# Minibinder mutations against a Nocardioides hemerythrin-like domain-containing protein

Target sequence: MTHSMAPLEGVPTVSTGEELSELLRTQHVELRKMLCRLPLLHHAAREDVFLVTRRLLAVHLQLESVLLLPRLGTMPEHFRFDREVEAAEAQGMESIDFDAAQARVGVAFLRHVGLEEALPLTGPLTERERDVVAEALRLWDGSGDVYLGGTWVEMVAAVTEQLADEG

Starting binder: SKEERIIKLLEGFASSDASLVKIIGESDAKKESPEEVKRKAEELKEAIVSGDYERALEIIKEHMPELYEFLADALKQ

This is the structural model for those sequences.
Amino acid sequence: MTHSMAPLEGVPTVSTGEELSELLRTQHVELRKMLCRLPLLHHAAREDVFLVTRRLLAVHLQLESVLLLPRLGTMPEHFRFDREVEAAEAQGMESIDFDAAQARVGVAFLRHVGLEEALPLTGPLTERERDVVAEALRLWDGSGDVYLGGTWVEMVAAVTEQLADEG
Amino acid sequence: SKEERIIKLLEGFASSDASLVKIIGESDAKKESPEEVKRKAEELKEAIVSGDYERALEIIKEHMPELYEFLADALKQ
């Protein structure tokens, strides 16, 4: 799949909040591209791209929840994402309601990016935090072809467990 | 075409008055009253329904900058 899984090239070993911020910005760029691509796809290709995009969103958002929430406080846009993604996945790929729903996910994402990238993220990461980043990168790259769930709620829960795991 | 896909997306928004009011009100670009937001949503819906897509995009650019940015990014794909 040519653009469904973008490499995170140019991101060094993530050891500091500054480097984590750079990783997150790279993920923001890729997710933005995928979300903007969806309305341009023919129906036959939309489901596969939507499912990959949903998985990448889940990995990205849960990485932020595990690492950013303790450092920055609250991330209230995550609740809005839950609602918008659930609404989109409830629609058929040919439905006009899907077109509107997936665009709302994209708009919510752009707002999330703007709010988050304005916040400072500095200082060294702990060894545990670095391990969480490494696991998130594995999930992001799709290594091991891990099935994370059938619905958005299930996928978010599965990713959370993977990132919080002692492994 | 990309233009046809964007038109289809706009028609999806026009089919749901609640979606238009929600997005315009949340955009915050003009800090408009609830009555003004509703009036702009009706104006946008009318532009879309009548096929005046240039006017629809002008309204979106002025009042819903995040939606306009999303649409512009989609057209660049």

All structures and binding outcomes here are computed predictions rather than measurements.

## Design 1: p.Glu69Val

Binder Glu69, which forms a salt bridge with target Arg32 and rests against Leu110, becomes valine. Predicted binding is reduced relative to the starting binder, which remains the running best. No reliable binding pose emerges, possibly because valine cannot pair with the arginine.

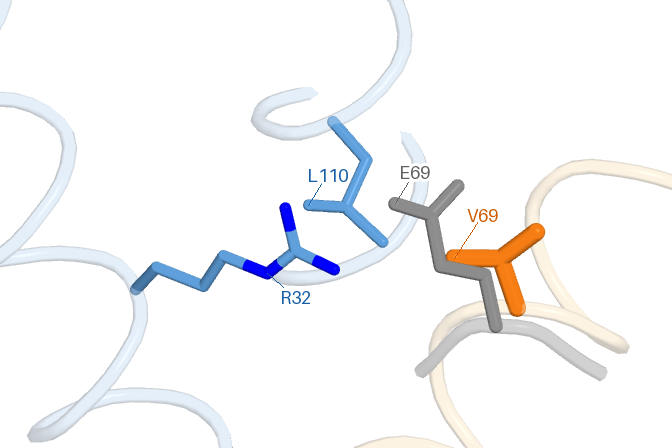
Close-up of p.Glu69Val, with the old side chain in gray, the new one in orange and target Arg32 and Leu110 in blue. Dashes in these pictures mark polar contacts in a single prediction; a bond that most other predictions lack is treated as absent in the text.

## Design 2: p.Lys22Ala

Alanine replaces binder Lys22, the salt-bridge partner of target Glu84. This mutation is expected to reduce affinity. The binder cannot be placed with confidence, suggesting that the charge pair helps position it.

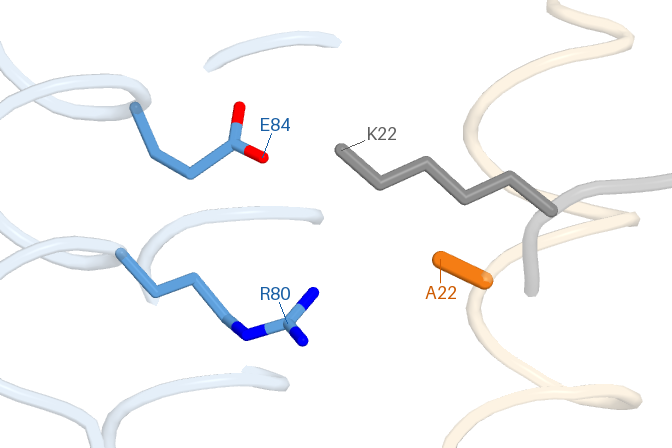
Close-up of p.Lys22Ala with target Arg80 and Glu84.

## Design 3: p.Phe70Trp

Binder Phe70, nestled among target Leu35, Cys36, Pro39, Ala103, Gly106 and Leu110, becomes tryptophan. Predicted binding is reduced, and the pose is uncertain. The larger ring probably fits this nonpolar pocket poorly.

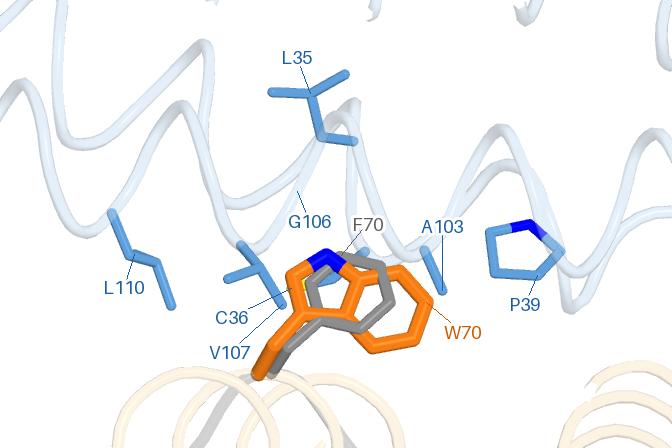
Close-up of p.Phe70Trp with target Leu35, Cys36, Pro39, Ala103, Gly106, Val107 and Leu110.

## Design 4: p.Lys8Arg and p.Leu9Tyr

Arginine replaces binder Lys8, near the similarly charged target Arg46, and tyrosine replaces binder Leu9, which touches target Pro39 and Ala103. Together they reduce predicted binding and leave no dependable pose. Tyrosine may be too bulky here, but neither mutation is tested alone.

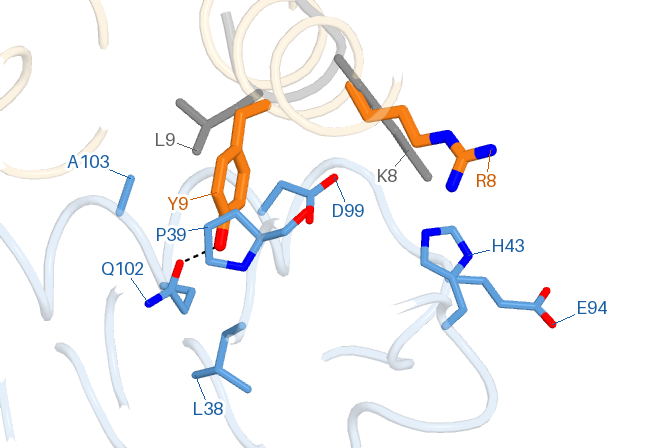
Close-up of p.Lys8Arg and p.Leu9Tyr with target residues including Pro39, Asp99 and Ala103.

## Design 5: p.Ala74Val

Binder Ala74, in helix 5 against target Cys36, becomes valine. Predicted binding is improved, making this the running best. Valine keeps that contact and also reaches target Pro39 and Leu40, so its extra methyl groups likely cover nonpolar surface that alanine leaves open.

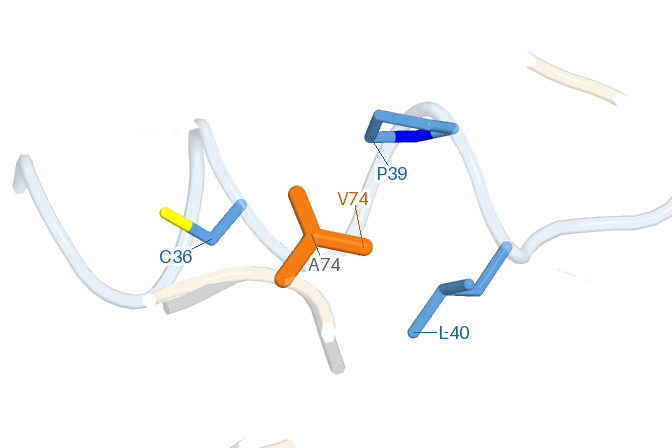
Close-up of p.Ala74Val with target Cys36, Pro39 and Leu40.

## Design 6: p.Leu67Gln

Glutamine replaces binder Leu67, which lies against target Val107. The change is expected to reduce affinity, and the model settles on no clear arrangement. A polar amide is probably a poor partner for the valine.

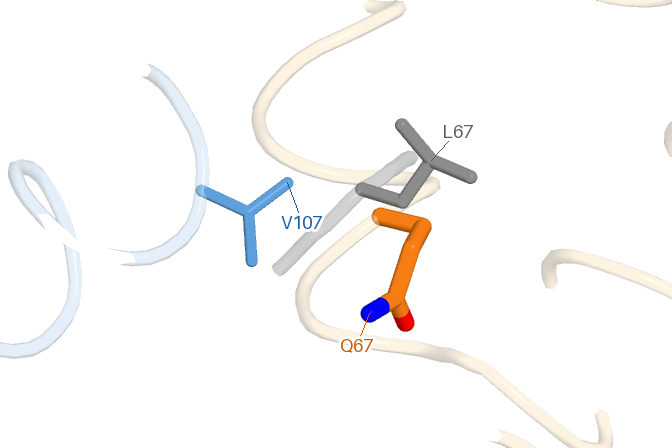
Close-up of p.Leu67Gln with target Val107.

## Design 7: p.Glu26Lys

Binder Glu26, near the likewise negative target Glu84 in the running best, becomes lysine. Predicted binding is reduced. The lysine sits near target Arg111, so the reversal appears to exchange one repulsion for another on an arginine-rich surface.

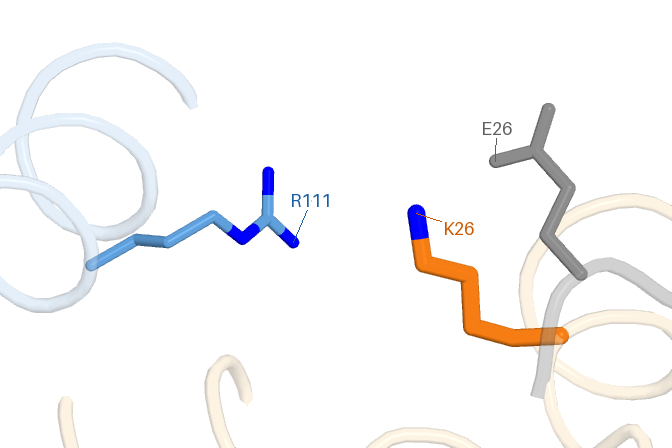
Close-up of p.Glu26Lys with target Arg111, the old binder superimposed on the new pose.

## Design 8: p.Phe13Leu

Leucine replaces binder Phe13, which meets target Ala100 and Ala103 from helix 1. This is expected to enhance affinity and joins p.Ala74Val in the running best. Leucine keeps both contacts, while binder Leu9 shifts from target Asp99 to Ala103. The smaller side chain may let the helix settle more comfortably against the alanines.

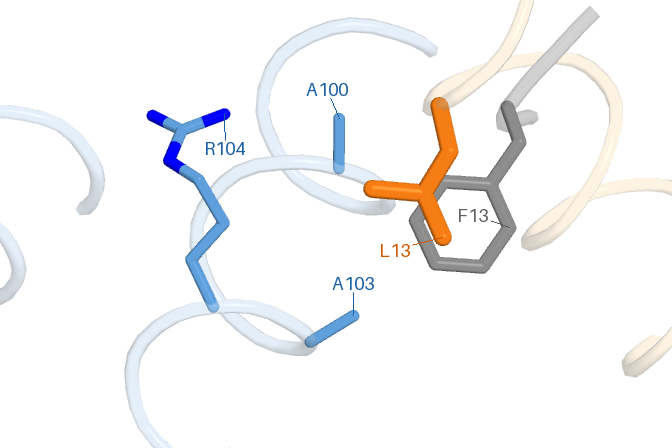
Close-up of p.Phe13Leu with target Ala100, Ala103 and Arg104.

## Design 9: p.Gly12Arg and p.Leu13Ile

Binder Gly12, which only grazes target Ile96 and Ala100, becomes arginine, while binder Leu13, against target Ala100 and Ala103, becomes isoleucine. Predicted binding is reduced.

The arginine contacts target Ile96 and forms a salt bridge with Asp99, but also approaches the positive Arg46. The isoleucine loses target Ala100, binder Lys2 loses target Leu40, and binder Leu9 moves from target Ala103 back to Asp99. Repulsion and lost packing may outweigh the gains, though the mutations' effects cannot be separated.

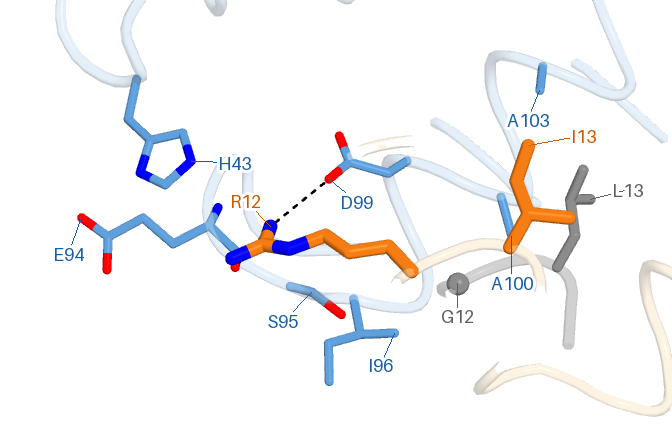
Close-up of p.Gly12Arg and p.Leu13Ile with target residues including Ile96, Asp99, Ala100 and Ala103.

## Design 10: p.Leu67Met

Methionine takes the place of binder Leu67 beside target Val107. The result is reduced predicted binding. Methionine touches both target Val107 and Ala103, but binder Leu13 loses that alanine and binder Lys22 loses its salt bridge to target Glu84. The longer chain may disturb the fit despite being nonpolar.

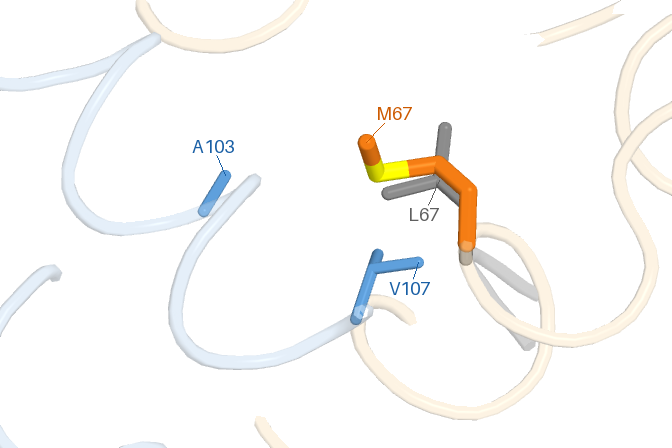
Close-up of p.Leu67Met with target Ala103 and Val107.

## Design 11: p.Val74Arg

Binder Val74, covering target Cys36, Pro39 and Leu40, becomes arginine. Predicted binding is greatly reduced, with no trustworthy pose. A long, charged side chain likely suits this nonpolar patch poorly.

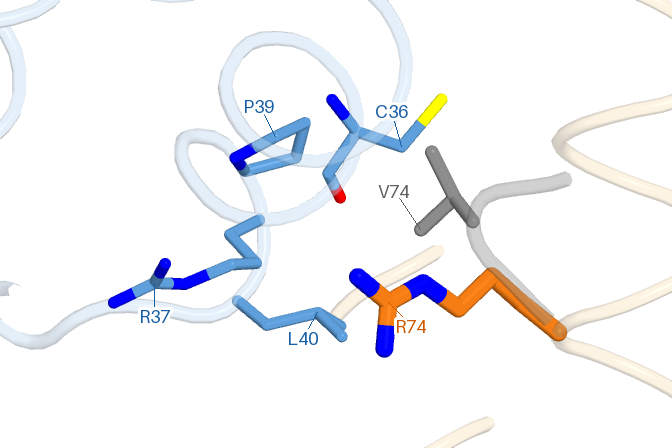
Close-up of p.Val74Arg, overlaid on the earlier pose, with target Cys36, Arg37, Pro39 and Leu40.

## Design 12: p.Ser15Val

Valine replaces binder Ser15, which makes only marginal contact with target Asp97. This is expected to reduce affinity. Valine merely brushes target Ile96, and binder Leu13 loses target Ala103, so the added bulk seems to cost packing without supplying much.

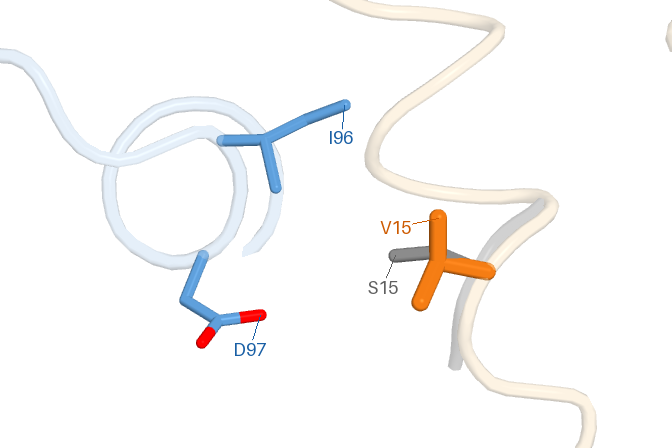
Close-up of p.Ser15Val with target Ile96 and Asp97.

## Design 13: p.Ser19Arg

Binder Ser19, in helix 2 and hydrogen-bonded to target Arg104, becomes arginine. Predicted binding is sharply reduced, and the binder's placement is uncertain. The mutation plausibly replaces a hydrogen bond with crowding and repulsion between arginines.

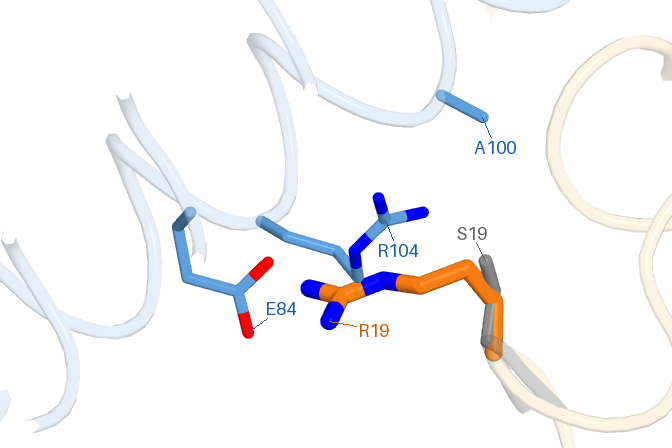
Close-up of p.Ser19Arg, overlaid on the earlier pose, with target Glu84, Ala100 and Arg104.

## Design 14: p.Glu26Gln

Glutamine replaces binder Glu26, which in the current running best forms salt bridges with target Arg80 and Arg83 and a backbone hydrogen bond with Arg111. The mutation is expected to reduce affinity greatly, and no reliable pose is found. Because glutamine is similar in size, the negative charge is probably what matters, consistent with the lysine result.

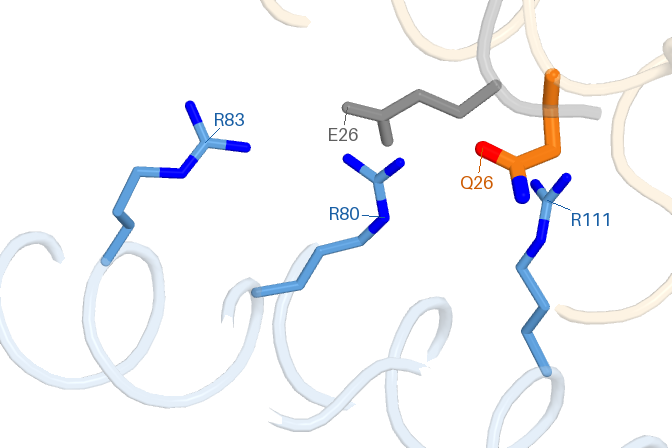
Close-up of p.Glu26Gln, overlaid on the earlier pose, with target Arg80, Arg83 and Arg111.

## Design 15: p.Gly12Ala

Binder Gly12, scarcely in contact with target Ile96 and Ala100, becomes alanine. Predicted binding is improved, and the running best takes on the mutation. Alanine fits against target Ile96, Asp99 and Ala100. Binder Leu9 also gains target Asp99, although binder Val74 loses target Pro39. A methyl group likely fills a small gap without arginine's bulk or charge.

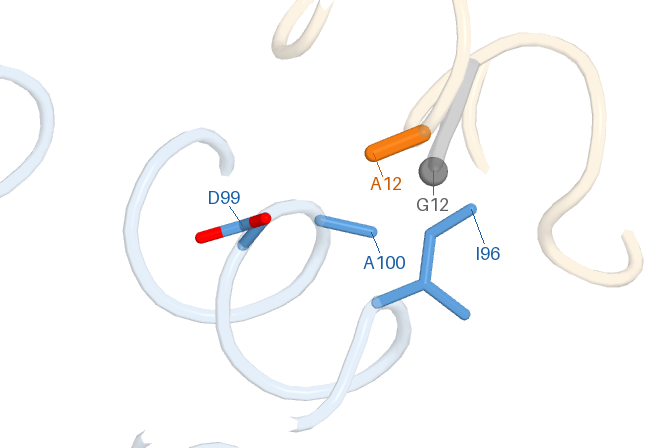
Close-up of p.Gly12Ala with target Ile96, Asp99 and Ala100.

## Design 16: p.Lys22Arg and p.Arg39Glu

Binder Lys22, paired with target Glu84 and near Arg104, becomes arginine. Binder Arg39, in helix 3 without lasting target contact, becomes glutamate. The pair is expected to enhance affinity, and both enter the running best.

Binder Arg22 keeps the salt bridge and adds packing against target Arg83, despite the positive charges of that residue and Arg104. Binder Glu39 makes no consistent contact either, and binder Glu69 loses its packing against target Arg32. The new packing may help, but neither mutation can be credited alone.

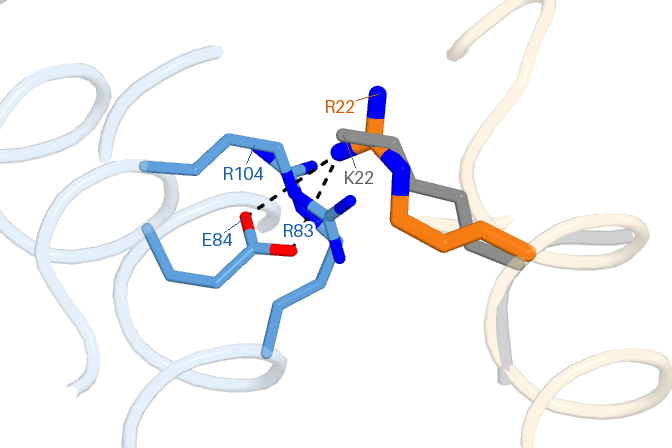
Close-up of p.Lys22Arg with target Arg83, Glu84 and Arg104.

## Design 17: p.Asp73Leu

Leucine replaces binder Asp73, which forms a salt bridge with target Arg32 and touches Cys36. Predicted binding is essentially unchanged, so the running best keeps aspartate. Leucine lies against target Arg32, Cys36 and Leu110, but the salt bridges from binder positions 69 and 73 disappear. Added packing may roughly offset the lost charge pairing.

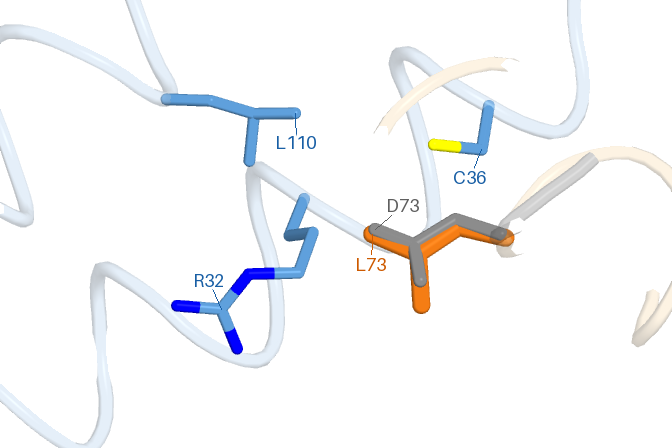
Close-up of p.Asp73Leu with target Arg32, Cys36 and Leu110.

## Combined mutations: p.Gly12Ala, p.Phe13Leu, p.Lys22Arg, p.Arg39Glu and p.Ala74Val

Design 16 is the best overall, with a confidently modelled interface and greatly improved predicted binding over the start.

Final binder: SKEERIIKLLEALASSDASLVRIIGESDAKKESPEEVKEKAEELKEAIVSGDYERALEIIKEHMPELYEFLADVLKQ

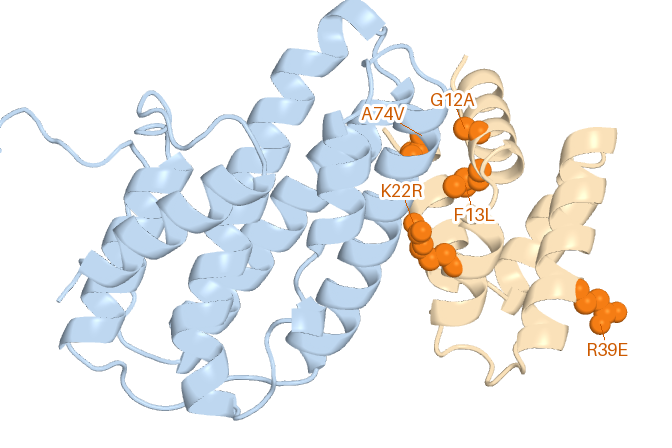
The whole final complex, with the target in pale blue, the binder in pale orange and the mutated side chains as orange spheres.

## What this target wants from a binder

The predictions favor closely sized nonpolar side chains on binder helices 1 and 5. Phenylalanine at 70 fills the pocket around target Cys36 and Gly106, flanked by leucine at 67 on target Val107 and valine at 74 on target Cys36 and Leu40. Leucines at 9 and 13 and alanine at 12 cover target Pro39 and the surface from Ile96 to Ala103.

Around this core, they favor complementary polar groups: glutamate at binder 26 for target Arg83, a positive residue at 22 for target Glu84, serine at 19 for target Arg104 and glutamate at 69 for target Arg32. Binder Glu66 also pairs with target Arg111, though it is untested, and binder position 73 accepts aspartate or leucine.

In the binder, the predictions argue most strongly against arginine at 19 or 74 and against neutralizing Glu26. They also disfavor lysine at 26, alanine at 22, tryptophan at 70, glutamine or methionine at 67, and valine at 15 or 69.